Scientist: The target is a DUF427 domain-containing protein from Actinomycetes, possibly just one domain of it: MRRHSVIASLDGIVLARTERALRIEGNYYIPEGDVRVTLRSSVLTTLCVWKGVARYRHLELDDRTLPDAAWTYPLPSPLAWPIRRMIAFAPGSGVVVHRAKEYRP

The starting minibinder has 91 residues: NEDPNETPEQKKERKKKQAEFEKVAAKQMKNLQKMYTEGFKEKQKEVQAVGGPGGDEKKLMKIQNKTMKKLTKQWNKHLKEFIKEVIAVYQ

Structure prediction before any mutation:
Amino acid sequence: MRRHSVIASLDGIVLARTERALRIEGNYYIPEGDVRVTLRSSVLTTLCVWKGVARYRHLELDDRTLPDAAWTYPLPSPLAWPIRRMIAFAPGSGVVVHRAKEYRP
Amino acid sequence: NEDPNETPEQKKERKKKQAEFEKVAAKQMKNLQKMYTEGFKEKQKEVQAVGGPGGDEKKLMKIQNKTMKKLTKQWNKHLKEFIKEVIAVYQ
């Protein structure tokens, strides 16, 4: 899979920056270590029939919590293994993920 | 998550089903963890038998492909069993 340089932001605040994102089905997957904000476990769990079981996370900021704003695959299928434990920010959460050269603060 | 027209009895049943689903999902994660642990351990032994990660590249590729094929078959079996158990929760 190709690696991408991306920035995830919310209201001008950089939440994650990486040169090693993977893109699957229109979503960027960011190494957990490149995420700069606290992600707390949620009870929300979904199934992707070819990637496996997705676990959701709440995004915690100093002044607010965005519920179920990210997901991860702790034990994905062998085909999807490269995204294991990486973070994808949910569309519609308010978090916008840009290629790094397209980001404007 | 909540249906605003939901009765108290419907809410109680929904919460019960959610708890049952969570148990089935936890069982699946445990099965997959065991599967991957055993599969990678087997791969490591085969890699060492051919001289380690710096060994014959053709033999190492065959080991990788064998491991991926075996894990994919096992993963599909666990998925089918998981789907059956989920369906049973909601019937």
């Amino acid at each position: 899979m190709r690696r991408h340089s991306v920035i995830a932001s919310l209201d001008g605040i950089v939440l994650a920056r990486t040169e090693r994102a993977l893109r699957i089905e229109g979503n960027y997957y960011i190494p957990e270590g490149d995420v700069r904000v606290t992600l707390r476990s949620s009870v929300l769990t979904t199934l992707c029939v070819w990637k496996g079981v997705a676990r959701y996370r709440h995004l915690e900021l100093d002044d607010r919590t965005l519920p179920d704003a990210a997901w991860t695959y702790p034990l994905p299928s062998p085909l999807a293994w490269p995204i294991r434990r990486m973070i994808a920010f949910a569309p519609g959460s308010g978090v916008v993920v840009h290629r790094a050269k397209e980001y404007r603060p | 998550n909540e249906d605003p027209n939901e009765t108290p009895e419907q809410k109680k049943e929904r919460k019960k089903k959610q708890a049952e689903f969570e148990k089935v999902a936890a069982k699946q994660m445990k099965n997959l963890q065991k599967m991957y642990t055993e599969g990678f351990k087997e791969k490591q032994k085969e890699v060492q038998a051919v001289g380690g990660p710096g060994g014959d590249e053709k033999k190492l590729m065959k080991i990788q492909n064998k491991t991926m094929k075996k894990l994919t078959k096992q993963w599909n079996k666990h998925l089918k069993e998981f789907i059956k158990e989920v369906i049973a929760v909601y019937q």

Where do they meet?

Colleague: The complexes are all computed models, so structures and binding outcomes alike are predictions, not measurements. Two binder helices cover a largely nonpolar patch of target strands and loops. From helix 1, Phe21 rests on the target's Thr45, Met29 on Val53, Pro74 and Leu75, Leu32 on Leu75, Tyr36 on Pro78 and Trp81, and Phe40 on Trp81. From helix 2, Met68, Leu71 and Trp75 gather around the target's Pro78, while Leu79 and Phe82 cover its Leu47.

Scientist: I'm thinking about M29Y with F40L for the binder. Worth it?

Colleague: Probably not; binding is predicted to fall sharply. In the parent, meaning the best design so far, flexible Met29 lies against the target's Val53, Pro74 and Leu75, and Phe40 meets its Trp81. The variant has no reliable placement. Tyrosine may crowd the first spot, or leucine may cover the tryptophan poorly. A losing step like this leaves the parent unchanged.

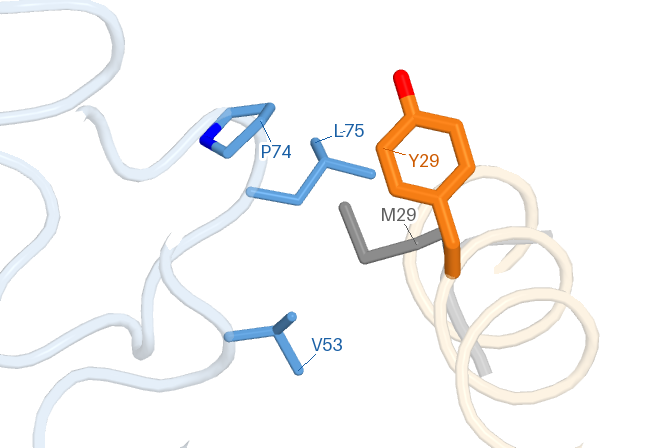
M29Y is shown near target Val53, Pro74 and Leu75, with the old side chain gray, the new one orange and target residues blue. Only one of the repeated predictions is pictured each time, with dashes for its possible hydrogen bonds; the text follows the consensus of the predictions, so the two can differ.

Scientist: If we make L71M and L79V, do we lose affinity?

Colleague: Yes, predicted affinity falls a long way. The parent's Leu71 touches target Pro78, and its Leu79 touches target Leu47. No trustworthy complex emerges for the variant. Valine is shorter and less comfortable in a helix than leucine, which may matter, but either mutation could be responsible.

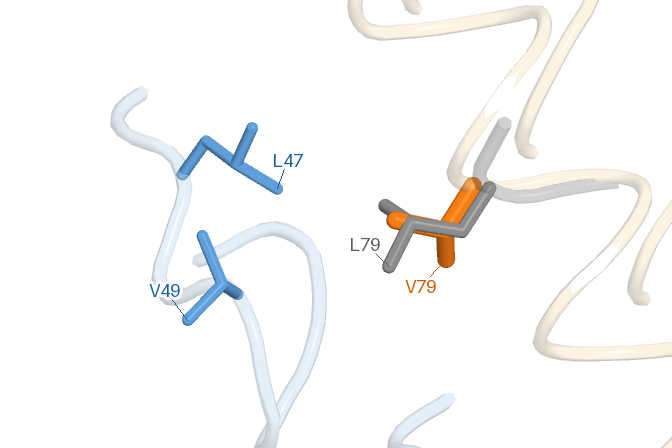
L79V is shown beside target Leu47 and Val49.

Scientist: Does L79M with I83F help or hurt?

Colleague: It hurts, according to the prediction. Both positions face target Leu47, which Leu79 covers and Ile83 only grazes. The new contacts are uncertain. A longer chain and a bulky ring one helical turn apart might crowd each other, even though both remain hydrophobic.

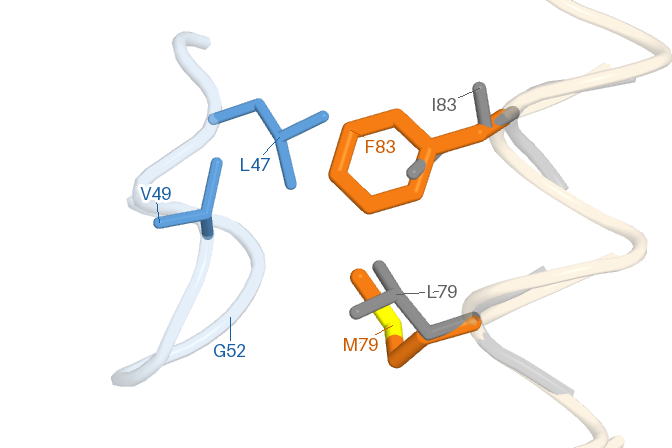
L79M and I83F are shown with target Leu47, Val49 and Gly52.

Scientist: True or false: F82N weakens binding to the target.

Colleague: True, it is predicted to become far weaker. Binder Phe82 bridges Leu47 and Val53 on the target's strands, and with asparagine there, the binder finds no convincing position. A small polar amide is probably a poor substitute for a ring covering nonpolar side chains.

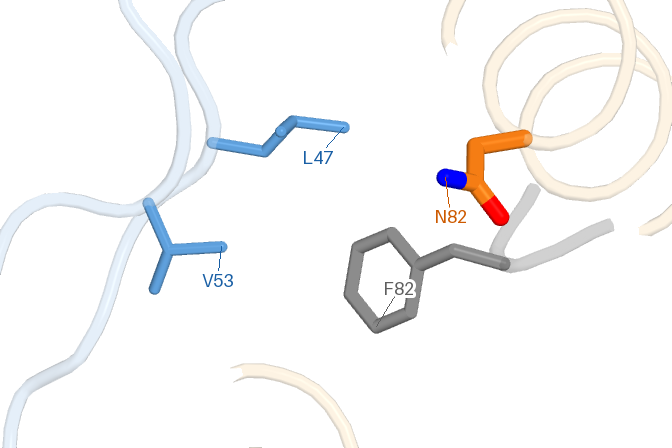
F82N is laid onto the parent's pose beside target Leu47 and Val53.

Scientist: Relative to the parent, is the M29V variant tighter or looser?

Colleague: Much looser, as modelled. Methionine reaches the target's Val53, Pro74 and Leu75, whereas the valine variant cannot be placed with confidence. Valine branches right next to the backbone, so it may both fall short of that surface and unsettle helix 1.

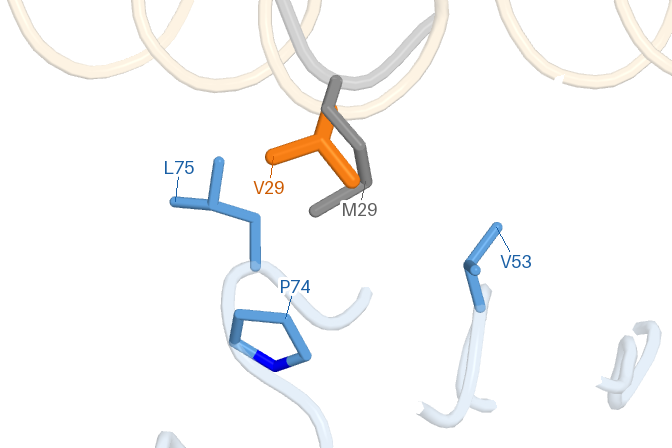
M29V is shown among target Val53, Pro74 and Leu75.

Scientist: What happens when the binder carries Y36H and M68T?

Colleague: Binding is expected to deteriorate badly. Tyr36 hydrogen bonds to the backbone of target Pro76 and leans on Pro78 and Trp81, while the binder's Met68 also touches that Pro78. The variant's arrangement is unresolved. Both replacements are shorter and more polar, so they plausibly cover this loop less well, though their effects can't be separated.

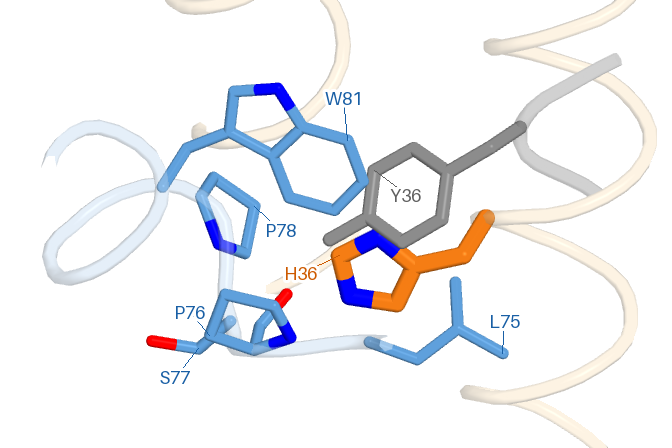
Y36H is shown with target Pro76, Ser77, Pro78 and Trp81.

Scientist: Would E20Q with L71M be worth making?

Colleague: Probably not; a drop in binding is predicted. Glu20 has no lasting target contact, Leu71 sits on target Pro78, and the variant gives no dependable contacts to compare. That makes L71M the likelier culprit, although removing a charge could also matter.

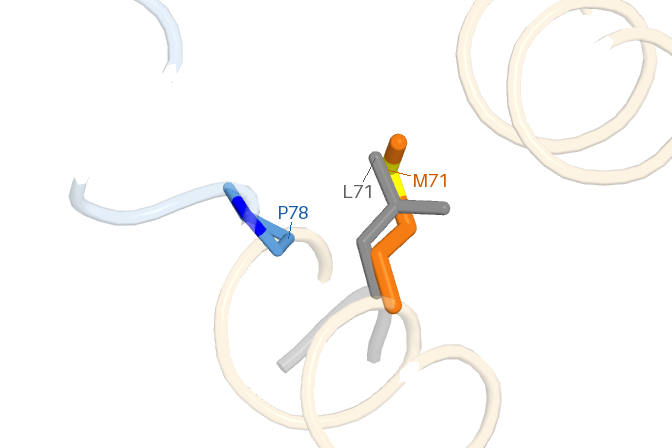
L71M is shown next to target Pro78.

Scientist: Do we lose affinity with Q33E and I83M?

Colleague: No, we gain it in the prediction, and both mutations enter the parent. Ile83 only skims target Leu47, whereas Met83 settles against it. Position 33 just brushes target Leu75 as either glutamine or glutamate. Methionine's flexible reach is a possible explanation, but the new charge may contribute too.

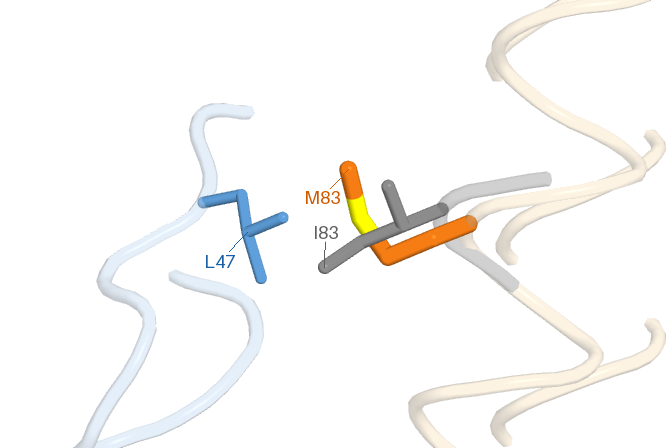
I83M is shown beside target Leu47.

Scientist: Does E33Y together with W75I help or hurt?

Colleague: It hurts predicted binding severely. Glu33 hardly meets target Leu75, but the binder's Trp75 spans the target's Lys51, Gly52, Ser77 and Pro78. The variant has no credible docked position. I suspect isoleucine cannot replace the broad indole ring, though this step doesn't isolate it.

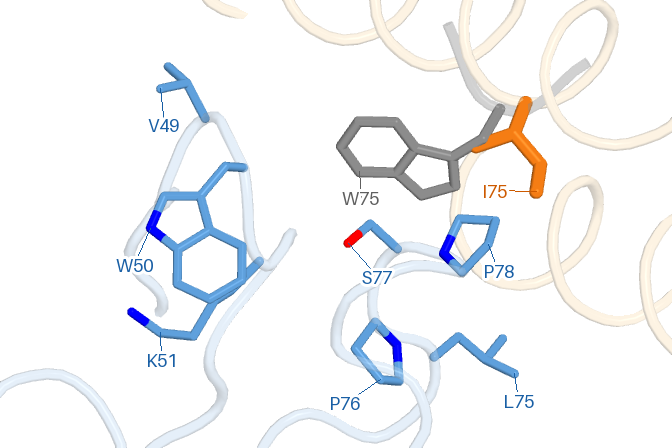
W75I is overlaid on the parent's pose near target Trp50, Lys51, Ser77 and Pro78.

Scientist: True or false: W75Q alone makes a weaker binder.

Colleague: True, and the computed loss is large. The same tryptophan contacts are at stake, and again no reliable complex results. Glutamine can donate a hydrogen bond, as tryptophan can, so the missing ingredient is probably the wide aromatic surface joining two stretches of the target.

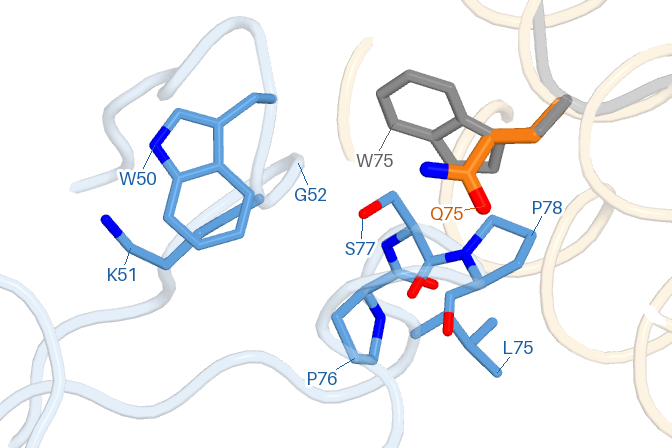
W75Q is laid onto the parent's pose near target Lys51, Gly52, Ser77 and Pro78.

Scientist: Is M29L tighter or looser than the parent?

Colleague: Tighter, by prediction, so it is carried forward. Leu29 keeps methionine's contacts with target Val53 and Leu75, and the binder's Glu22 now touches target Thr45. The unchanged partners don't explain much. Leucine may offer reach and helix compatibility that valine lacks, with less flexibility to give up than methionine.

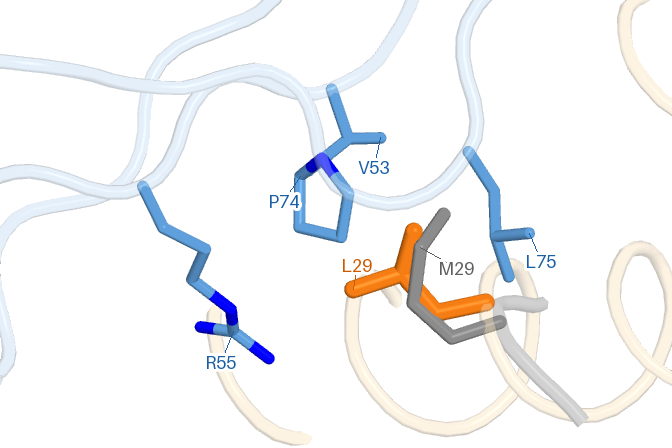
M29L is shown with target Val53, Arg55, Pro74 and Leu75.

Scientist: What happens to binding with L71A?

Colleague: It is predicted to deteriorate greatly, and the contacts don't say why. In this parent Leu71 only grazes target Pro78, while Ala71 actually rests on it, and binder Leu79 picks up target Val49. Perhaps leucine supports the packing between the binder's own helices.

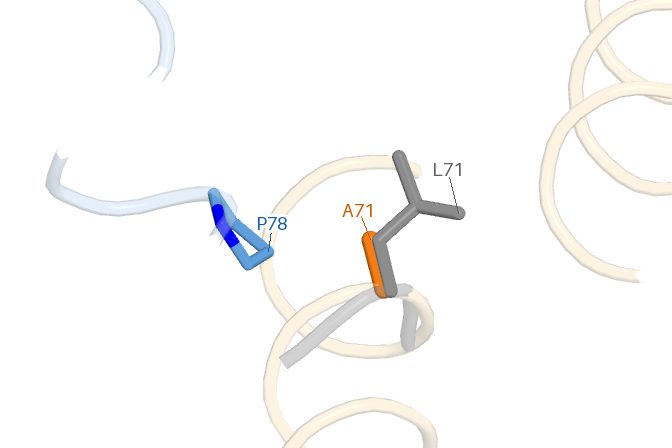
L71A is shown beside target Pro78.

Scientist: How about A25Y combined with L71A? Worth it?

Colleague: Probably not; a steep fall is predicted. The parent's Ala25 makes only glancing contact with target Thr45, Val53 and Arg55, as its Leu71 does with Pro78. The variant's placement is uncertain. Since L71A is damaging alone, this says little about the tyrosine.

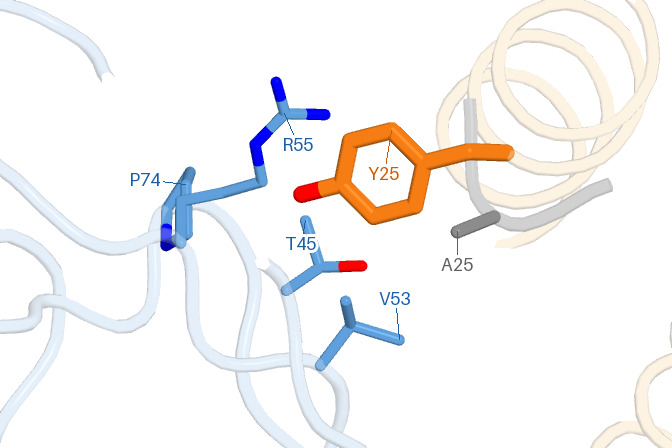
A25Y is shown near target Thr45, Val53, Arg55 and Pro74.

Scientist: If we make A25Y and Q28Y, do we lose affinity?

Colleague: No, predicted affinity rises, and this becomes the parent. Ala25 and Gln28 scarcely reach the target, but Tyr25 lies against its Arg55 and Tyr28 against its Val53. Binder Gln18 and Leu79 also gain contact with target Val43 and Leu47, respectively, while Glu22 loses its packing and hydrogen bonds with target Thr45. Covering the strands with rings may outweigh that loss, though neither tyrosine can take sole credit.

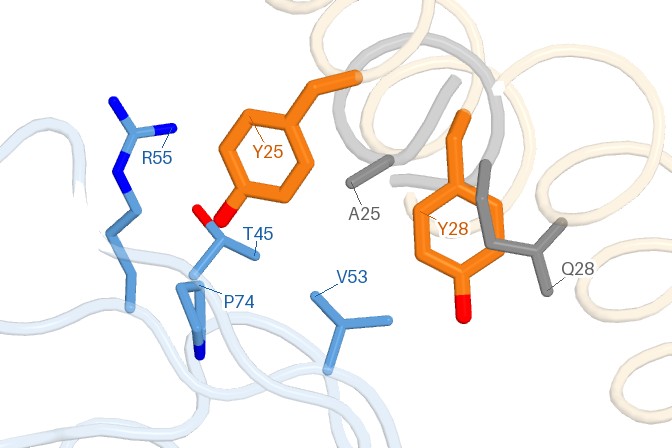
A25Y and Q28Y are shown with target Thr45, Val53, Arg55 and Pro74.

Scientist: Do E20Q, L60I and L71A together help or hurt?

Colleague: They hurt a great deal in the model, and the binder sits differently. Leu71's contact with target Pro78 gives way to Ala71 skimming target Leu75. Position 60, previously clear of the interface, meets target Val43, and position 20 stays unengaged. L71A could account for the loss, and the Ile60 contact probably just reflects the shift.

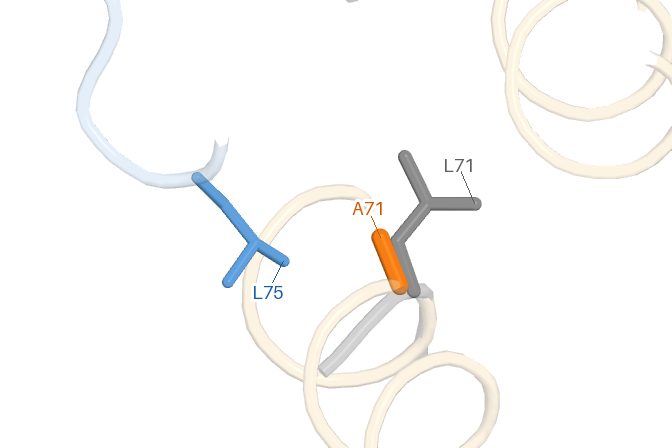
L71A is shown near target Leu75, with the old binder laid onto the new pose.

Scientist: True or false: Q18V with W75L weakens binding.

Colleague: True, it is expected to be much weaker. Gln18 touches target Val43, and Trp75 spreads over the target's Lys51, Gly52, Pro76, Ser77 and Pro78. The variant has no well-defined fit. Q18V may contribute, but the result agrees with the other replacements of that tryptophan by something smaller.

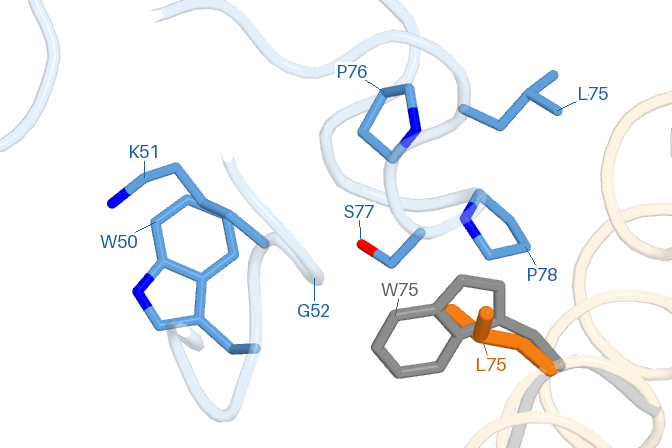
W75L is overlaid on the parent's pose near target Lys51, Gly52, Pro76, Ser77 and Pro78.

Scientist: Is a variant with E57K, N76K and M83I tighter or looser than the parent?

Colleague: Tighter, as predicted, and all three are kept. Binder positions 57 and 76 have no persistent target contact before or after. Position 83 returns to isoleucine and stays against target Leu47, so methionine isn't essential there. Binder Trp75 gains target Trp50 while letting go of Lys51, Gly52 and Pro76. These contacts don't identify a cause; the lysines might act through overall charge or helix stability.

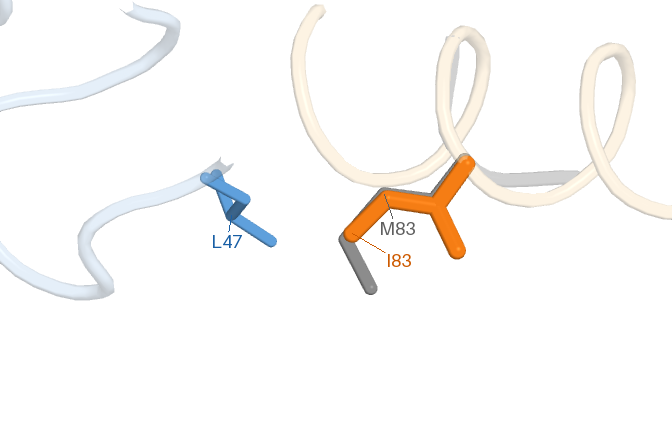
M83I is shown next to target Leu47.

Scientist: Which design comes out best overall?

Colleague: That one, which is predicted to bind far better than the start. It carries A25Y, Q28Y, M29L, Q33E, E57K and N76K: NEDPNETPEQKKERKKKQAEFEKVYAKYLKNLEKMYTEGFKEKQKEVQAVGGPGGDKKKLMKIQNKTMKKLTKQWKKHLKEFIKEVIAVYQ

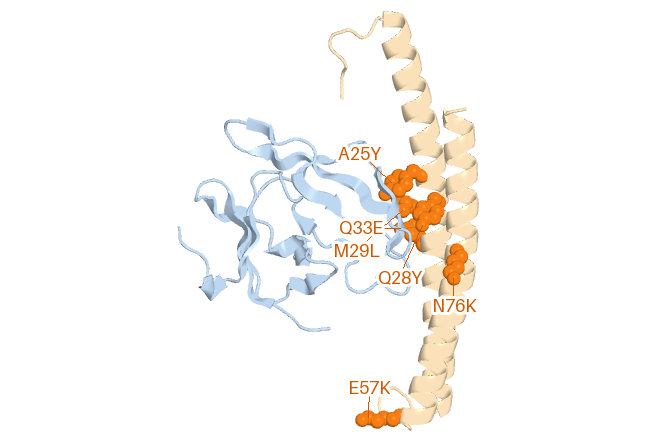
The final complex is shown with the target pale blue, the binder pale orange and side chains that differ from the start as orange spheres.

Scientist: So what does this target want from a binder?

Colleague: The predictions favor broad aromatic and aliphatic coverage of both loops and strands. In the final, confidently modelled interface, the binder's Trp75 covers target Trp50, Ser77 and Pro78. Its Tyr36 hydrogen bonds to the target backbone at Pro76 and Ser77, its Phe40 meets Trp81, and its Met68 and Leu71 meet Pro78. At binder position 29, facing target Leu75, leucine is preferred over methionine or valine.

Over the strands, they favor binder Phe82 and the Tyr25 and Tyr28 pair around target Val53, with Leu79 and either isoleucine or methionine at 83 against target Leu47. At the edge, binder Phe21 rests on Thr45 and binder Glu22 forms a salt bridge with Arg55, though neither position is varied.

They argue against shrinking Trp75 or Leu71, putting valine at 29, or swapping Phe82 for a small polar residue. Replacing Tyr36, Phe40, Met68 or Leu79 also looks risky, although that evidence comes only from combined mutations. Hydrophobicity alone appears insufficient here, because each side chain also needs a suitable length and shape.